# Tuning a minibinder for an archaeal riboflavin kinase, swap by swap

The target, riboflavin kinase from Archaea: MVVRQHHMGEFKGKVVSGLNEGSAYVTKYLEQLRNNLGFEPFPGTLDLKIDAKSRSLLKNPLKIKGPTEDLAPVDTYFVMLNDEVEGAIVVPEKTAHDKTTIEIVSPVNLREHFGLKDGDEVLLRLE

The starting design, a 63-residue minibinder: MVVDLSKYDDVDLVFKGGAAYFIFYNEDRYLIVRLPGGYDEQYYRDLYLIVRHRIRRLLRARR

The site takes in the target's N-terminal stretch from Met1 to His7, a helix end and loop from Asn36 to Phe39, and the segment from Asn60 to Lys63. Strand residues Phe78, Met80 and Glu86 and the C-terminal Glu127 complete it. Every structure and binding change described here comes from a computational model, and none has been observed in an experiment.

Each trial changes the binder and is compared with the best design so far. At first that is the starting design, which the model cannot place reliably on the target.

## Trial 1: Leu13Phe and Arg60Gln

What happens with an aromatic ring in the binder's first strand and one less charge on its helix?

Prediction: Binding is weaker. Neither version has a dependable position on the target, so no contact explains the difference. The starting design stays.

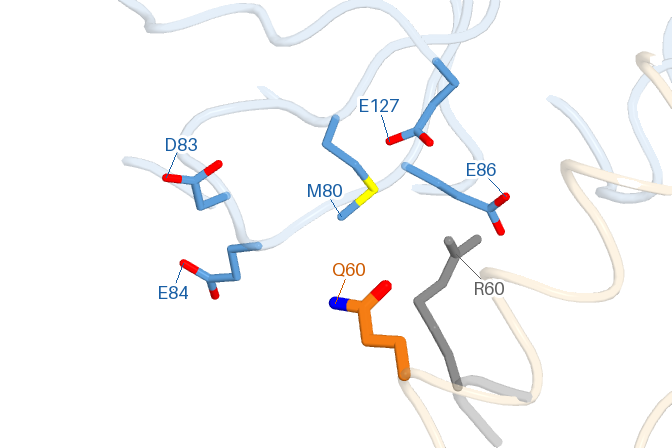
Arg60Gln with target Met80, Glu86 and Glu127, showing the old side chain in gray, the new one in orange and target residues in blue. Throughout, dashed lines are the polar contacts of just the one model drawn; only those that persist from model to model count as bonds in the text.

## Trial 2: Arg52Asn and Arg56Ser

How does the binder fare when two helix arginines become short and neutral?

Prediction: Affinity decreases. The pair removes both reach and positive charge, but with the complex still uncertain, neither can be singled out as the cause.

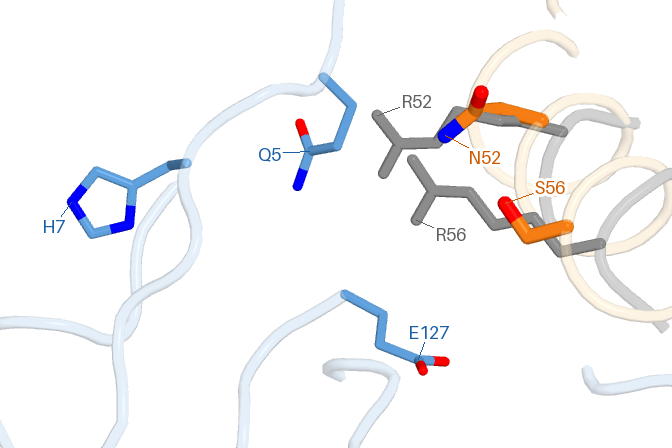
Arg52Asn and Arg56Ser with target Gln5, His7 and Glu127.

## Trial 3: Arg60Lys

What does exchanging one positive side chain for another do at helix position 60?

Prediction: The swap is expected to hurt. Lysine keeps the charge and gives up arginine's broad guanidinium group, so charge alone may not be enough here. There is no reliable pose to check that against.

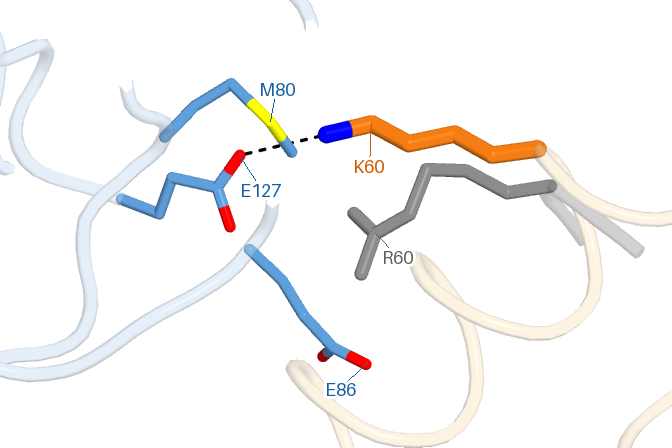
Arg60Lys with target Met80, Glu86 and Glu127.

## Trial 4: Val14Leu and Arg54Tyr

What comes of a longer side chain in the first strand and a tyrosine on the helix?

Prediction: Affinity falls. Both swaps add hydrophobic surface, yet the binder still finds no definite place on the target, leaving the reason open.

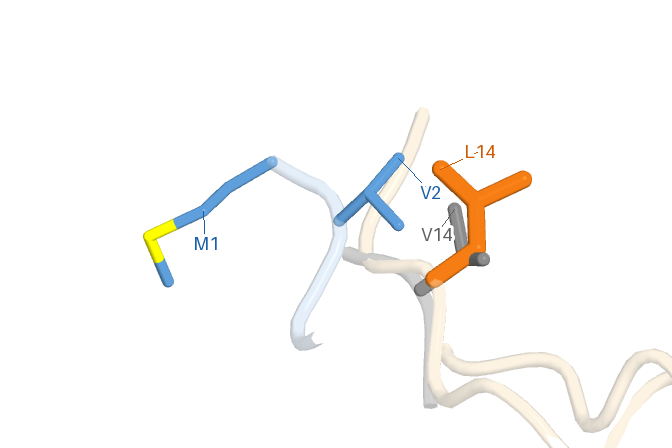
Val14Leu with target Met1 and Val2.

## Trial 5: Leu13Trp and Arg56His

How do two ring-bearing side chains fare, one in the strand and one in the helix?

Prediction: Binding is weaker, with no trustworthy contacts to say why. Both aromatics tried at position 13 have lost ground, though each came with a second swap.

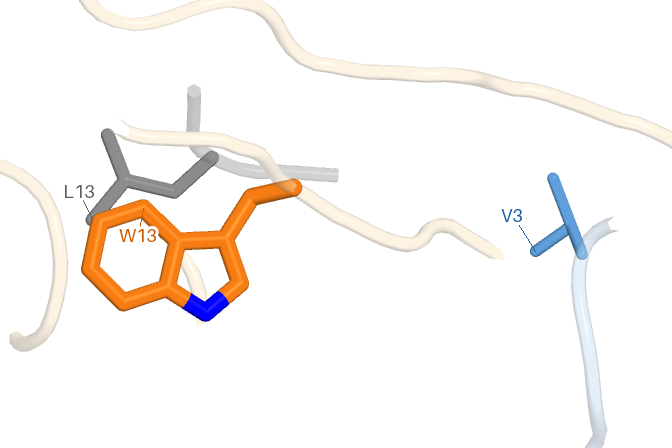
Leu13Trp with target Val3.

## Trial 6: Phe15Tyr and His53Arg

What follows from adding a hydroxyl to the strand and a long cation to the helix?

Prediction: Affinity decreases. The binder's placement remains unresolved, so the loss cannot be traced to either swap. The starting design is still the best so far.

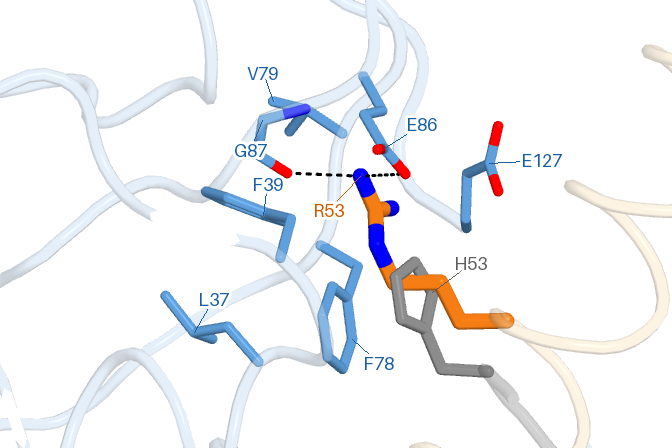
His53Arg with target Leu37, Phe39, Phe78, Glu86 and Glu127.

## Trial 7: Asp46Asn

What is the effect of turning a helix carboxylate into an amide?

Prediction: Affinity increases sharply, and the binder now settles into a defined pose. Asn46 rests against target Leu62 and hydrogen-bonds to the backbone of target Lys63.

Asparagine is about the size of aspartate, but it is neutral and can donate hydrogen bonds as well as accept them. A neutral group is probably easier to tuck between a leucine and the main chain. The swap is carried forward.

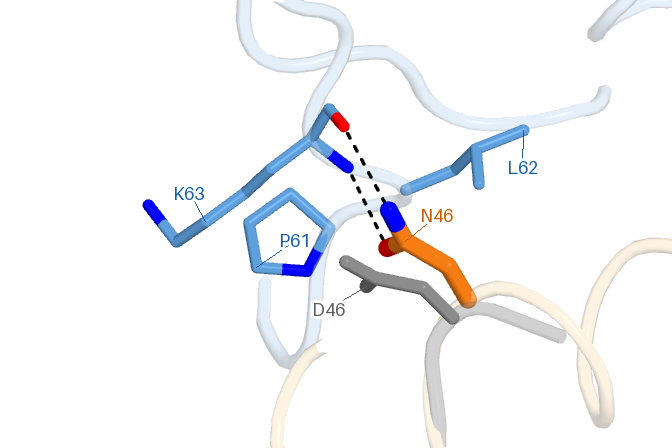
Asp46Asn with target Pro61, Leu62 and Lys63.

## Trial 8: Phe15Tyr and Ile50Asn

How does the design respond when a strand residue and a helix residue both become more polar?

Prediction: Binding is much weaker. Phe15 lies against target Met1 and Val3 and pairs its backbone with Met1, while Tyr15 makes no lasting contact. Ile50 leans on target Leu62, which Asn50 gives up for a hydrogen bond to the backbone of target Asn36.

Binder Leu13 and Arg45 also leave target Val3. New helix contacts with target Asn60 and Glu127 apparently cannot offset the lost strand pairing and hydrophobic packing. Neither swap is kept.

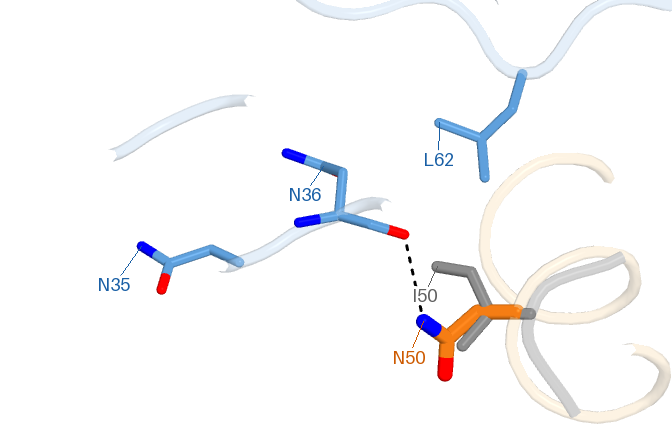
Ile50Asn with target Asn35, Asn36 and Leu62.

## Trial 9: Arg57Asn

What does a short amide do in place of this helix arginine?

Prediction: Affinity is essentially unchanged. Arg57 forms a salt bridge with target Glu86 and a hydrogen bond to the backbone of target Gly38, whereas Asn57 only grazes Glu86.

Meanwhile, binder Ile50 picks up target Asn36, and binder His53 meets target Glu127. These may compensate, or the salt bridge may be worth little, as is common for exposed ion pairs. Arg57 stays.

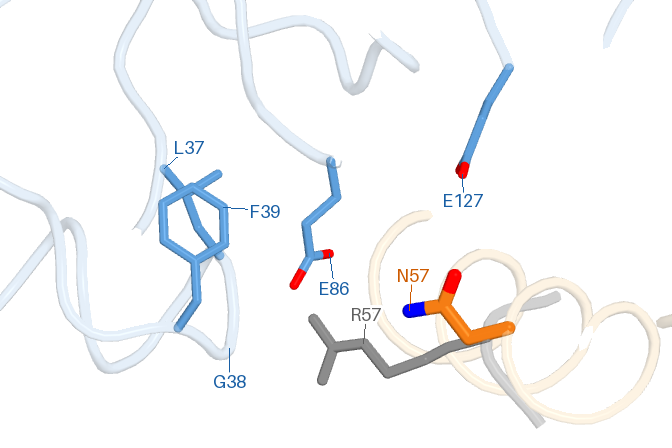
Arg57Asn with target Gly38, Glu86 and Glu127.

## Trial 10: Arg52Ile and Arg60Lys

What if one helix arginine becomes a branched hydrocarbon and another becomes lysine?

Prediction: Affinity falls. Arg52 lies along target Gln5 and hydrogen-bonds to the backbones of Gln5 and Glu127, but Ile52 merely brushes Gln5. Arg60 covers target Met80 and forms salt bridges with Glu86 and Glu127, while Lys60 just skims Met80 and Glu127.

Binder His53 and Arg57 lose hydrogen bonds too, despite some new packing along the target's N-terminus. Arginine's length and forked tip seem useful here, consistent with Arg60Lys alone in trial 3. The pair is dropped.

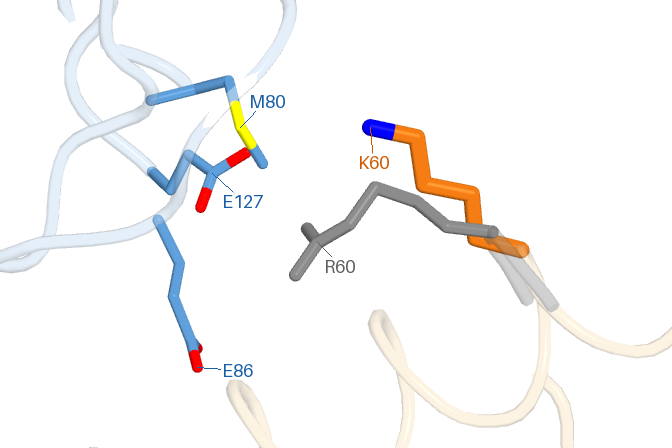
Arg60Lys with target Met80, Glu86 and Glu127.

## Trial 11: Tyr48Trp and Leu49Asn

What happens when one helix residue grows and its neighbor turns polar?

Prediction: Binding is stronger. Tyr48 touches target Val3 and hydrogen-bonds to the backbone of Gln5. Trp48 loses that bond but spreads its larger ring over target Val3, Arg4, Gln5 and Asn60. Asn49 keeps the contact that Leu49 has with target Leu62 and adds a hydrogen bond to the backbone of Asn60.

Nearby, binder Gln42 and Arg45 gain hydrogen bonds to the target's Pro61 backbone and Asn60, respectively, while Phe15 and Arg45 let go of Val3. Broader packing and better bonding to the loop could both contribute, so the credit is shared. Both swaps are carried forward.

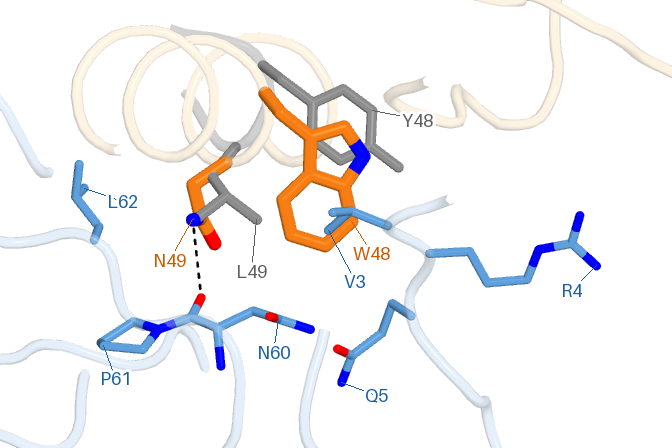
Tyr48Trp and Leu49Asn with target Val3, Arg4, Gln5, Asn60, Pro61 and Leu62.

## Trial 12: Arg45Lys and His53Lys

How does the helix fare with lysine at both of these positions?

Prediction: Affinity decreases steeply, and the model no longer places the binder with confidence. In the best design so far, Arg45 hydrogen-bonds to target Asn60 and His53 sits against target Phe78. A flexible, charged lysine may be a poor substitute for a ring beside phenylalanine, though this trial cannot separate the swaps. Both are discarded.

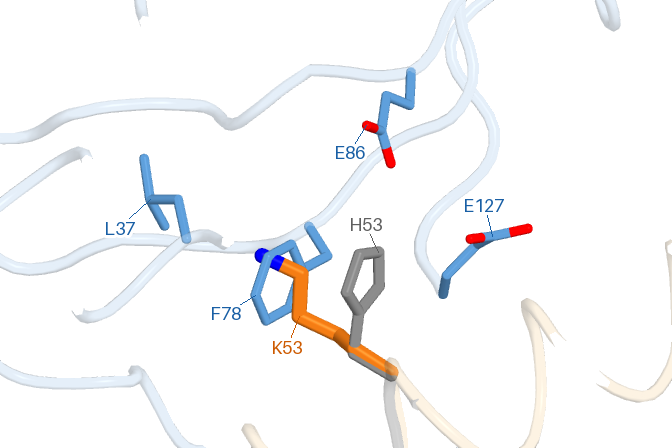
His53Lys overlaid on the earlier design's pose, with target Leu37, Phe78, Glu86 and Glu127.

## Trial 13: Asn49Phe and His53Arg

What do two larger side chains, one helical turn apart, do to binding?

Prediction: The pair is expected to hurt badly, and the pose becomes uncertain. Phenylalanine cannot reproduce Asn49's hydrogen bond to the target's Asn60 backbone and may crowd Leu62. Arginine replaces the compact ring beside target Phe78 with a long, charged chain. Either could be responsible, and neither is kept.

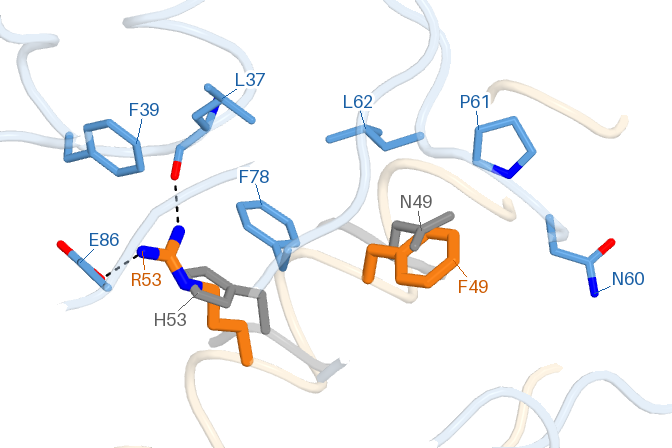
Asn49Phe and His53Arg with target Asn60, Leu62, Phe78 and Glu86.

## Trial 14: Trp48Leu and His53Ile

What is the effect of trading two helix rings for aliphatic side chains?

Prediction: Binding is far weaker, with no reliable pose. Leucine offers much less surface than Trp48 lays across target Val3 through Gln5, and isoleucine lacks the flat face of His53 beside target Phe78. Shape may matter beyond simple hydrophobicity. Both rings stay, although no trial has changed His53 alone.

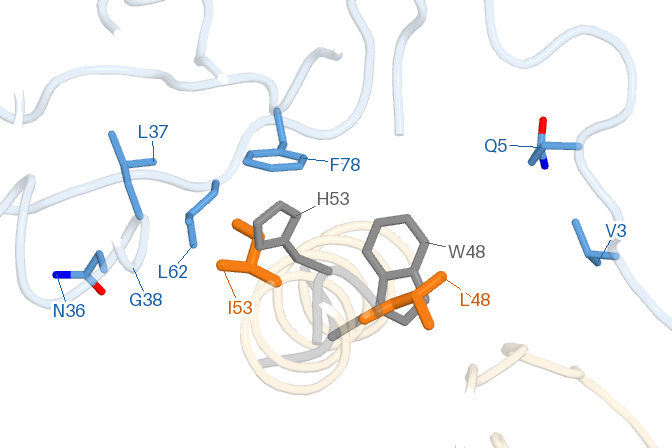
Trp48Leu and His53Ile with target Val3, Gln5, Leu37, Leu62 and Phe78.

## Trial 15: Ile23Thr and Arg45Ile

What comes of a polar residue in the second strand and a nonpolar one on the helix?

Prediction: Affinity rises. Position 23 has no persistent target contact as either residue. At position 45, arginine's hydrogen bond to target Asn60 gives way to isoleucine nestling against the same residue. Binder Glu41 now reaches target Met1 and binder Arg52 lies against target Glu127, while Asn46 loses some packing with target Lys63.

A compact, uncharged side chain may suit position 45 better than a long cation, but an indirect effect of Thr23 cannot be excluded. Both swaps are carried forward.

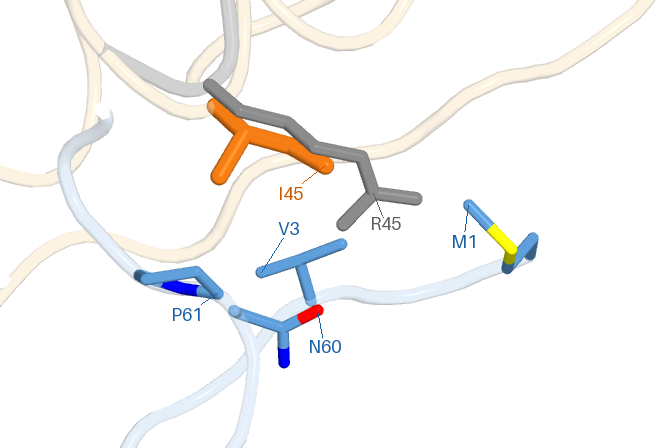
Arg45Ile with target Met1, Val3, Asn60 and Pro61.

## Trial 16: Asn46Asp

What does aspartate do at helix position 46 now that its neighbors have changed?

Prediction: Affinity decreases. Like Asn46, Asp46 touches target Leu62 and hydrogen-bonds to the Lys63 backbone, so the contacts do not explain the loss. The cost of shielding a charge from water is a plausible cause that also fits trial 7. Asn46 stays.

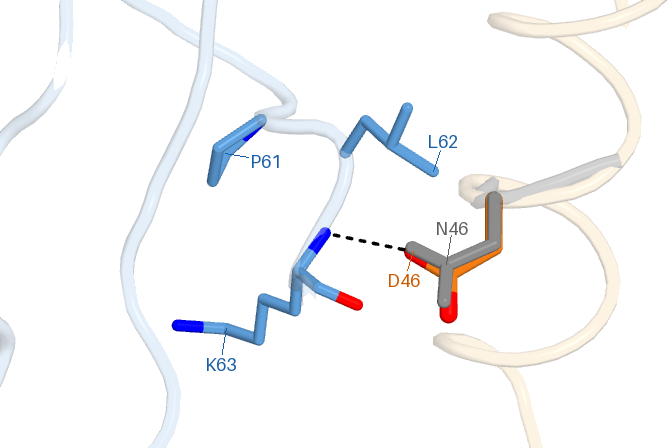
Asn46Asp with target Pro61, Leu62 and Lys63.

## Trial 17: Arg52Trp and Arg60His

How do aromatic rings compare with these two helix arginines?

Prediction: Binding is weaker. Trp52 keeps touching target Gln5 and Glu127 and extends to Met8 and Leu126, but loses the hydrogen bond to Glu127's backbone. His60 hydrogen-bonds to Glu127 in place of Arg60's salt bridges and its contact with target Met80.

Binder His53 also gains a bond to the Glu127 backbone. Even so, the added contacts seem not to replace positive charge beside the target's glutamates, and the arginines stay.

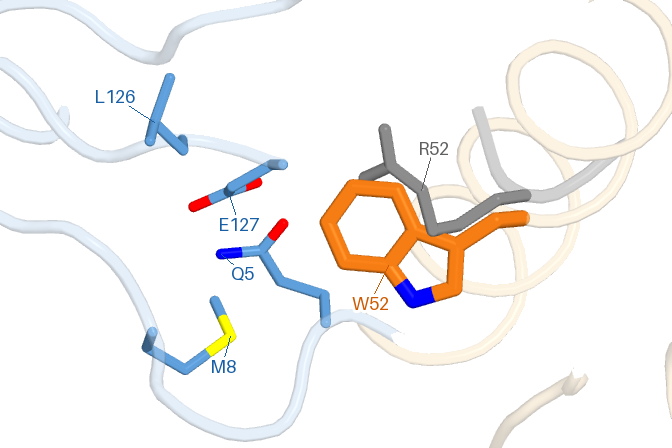
Arg52Trp with target Gln5, Met8, Leu126 and Glu127.

## Trial 18: Asn49Ser and Ile50Met

What happens with a shorter polar residue and a more flexible nonpolar one side by side on the helix?

Prediction: Affinity falls. Both positions still touch target Leu62, but Ser49 lacks the hydrogen bond to the target's Asn60 backbone, probably because it is too short. Methionine may also fit less snugly than isoleucine. Binder His53 gains a hydrogen bond to target Glu86, yet the pair is not kept.

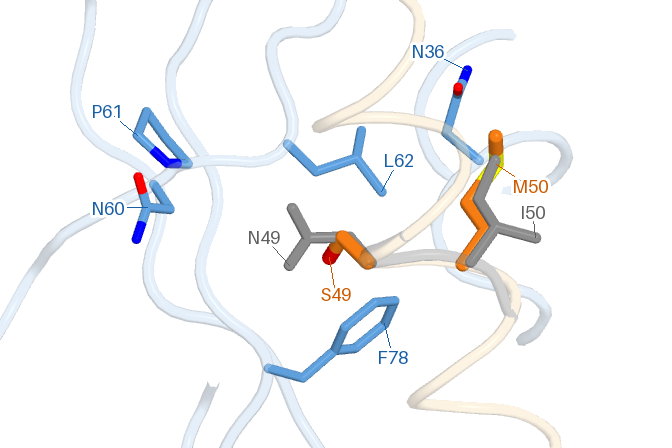
Asn49Ser and Ile50Met with target Asn36, Asn60, Pro61, Leu62 and Phe78.

## Trial 19: Asn46Val and Ile50Gln

What if the polar and nonpolar roles of these helix positions are exchanged?

Prediction: The swaps are expected to hurt greatly, and the binder loses its defined placement. Valine's side chain cannot make Asn46's hydrogen bond to the target's Lys63 backbone, and glutamine puts a polar group where Ile50 meets target Leu62. Either change could undermine the interface, and both are dropped.

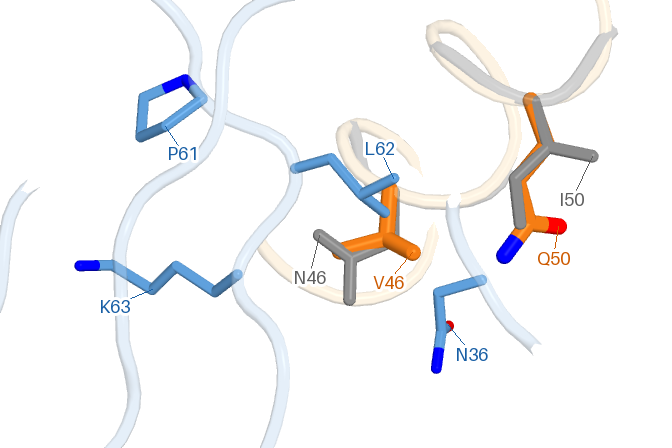
Asn46Val and Ile50Gln overlaid on the earlier design's pose, with target Asn36, Pro61, Leu62 and Lys63.

## The resulting design

The best design overall comes from trial 15: MVVDLSKYDDVDLVFKGGAAYFTFYNEDRYLIVRLPGGYDEQYYINLWNIVRHRIRRLLRARR

It carries Ile23Thr, Arg45Ile, Asp46Asn, Tyr48Trp and Leu49Asn. Its predicted binding is much stronger than that of the starting design, and its interface is modelled with confidence.

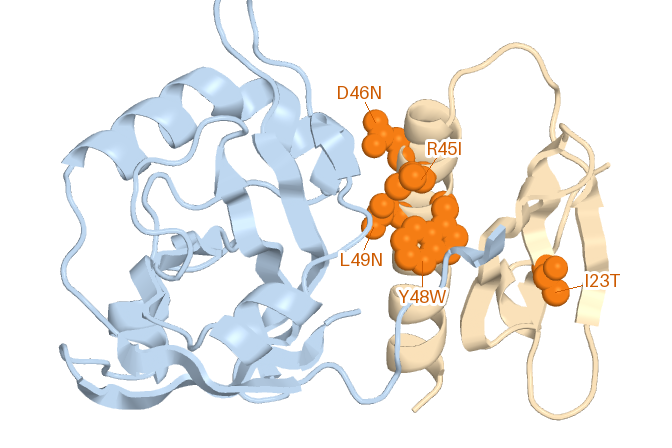
The whole final complex, with the target in pale blue, the binder in pale orange and side chains that differ from the start as orange spheres.

## What this target wants from a binder

The predictions favor neutral amides along the target's Asn60 to Lys63 segment. Binder Asn46 and Asn49 bond to its backbone while touching Leu62, supported by Gln42 and the nonpolar Ile45 and Ile50. The evidence is clearest for Asn46, which beats aspartate in single swaps in both directions.

At the target's N-terminus, they favor strand pairing through binder Leu13 and Phe15, with Val14 against target Val2 and the broad ring of Trp48 over Val3 through Gln5. Farther along the helix, they favor His53 beside target Phe78, Arg52 reaching Glu127, and Arg60 spanning Met80, Glu86 and Glu127. Arg57 appears more replaceable.

The predictions argue against negative charge at binder position 46 and lysine at 60. With less certainty, because these swaps came in pairs, they also disfavor tyrosine at 15, leucine at 48, serine or phenylalanine at 49, polar residues at 50, and replacing Arg52 or His53.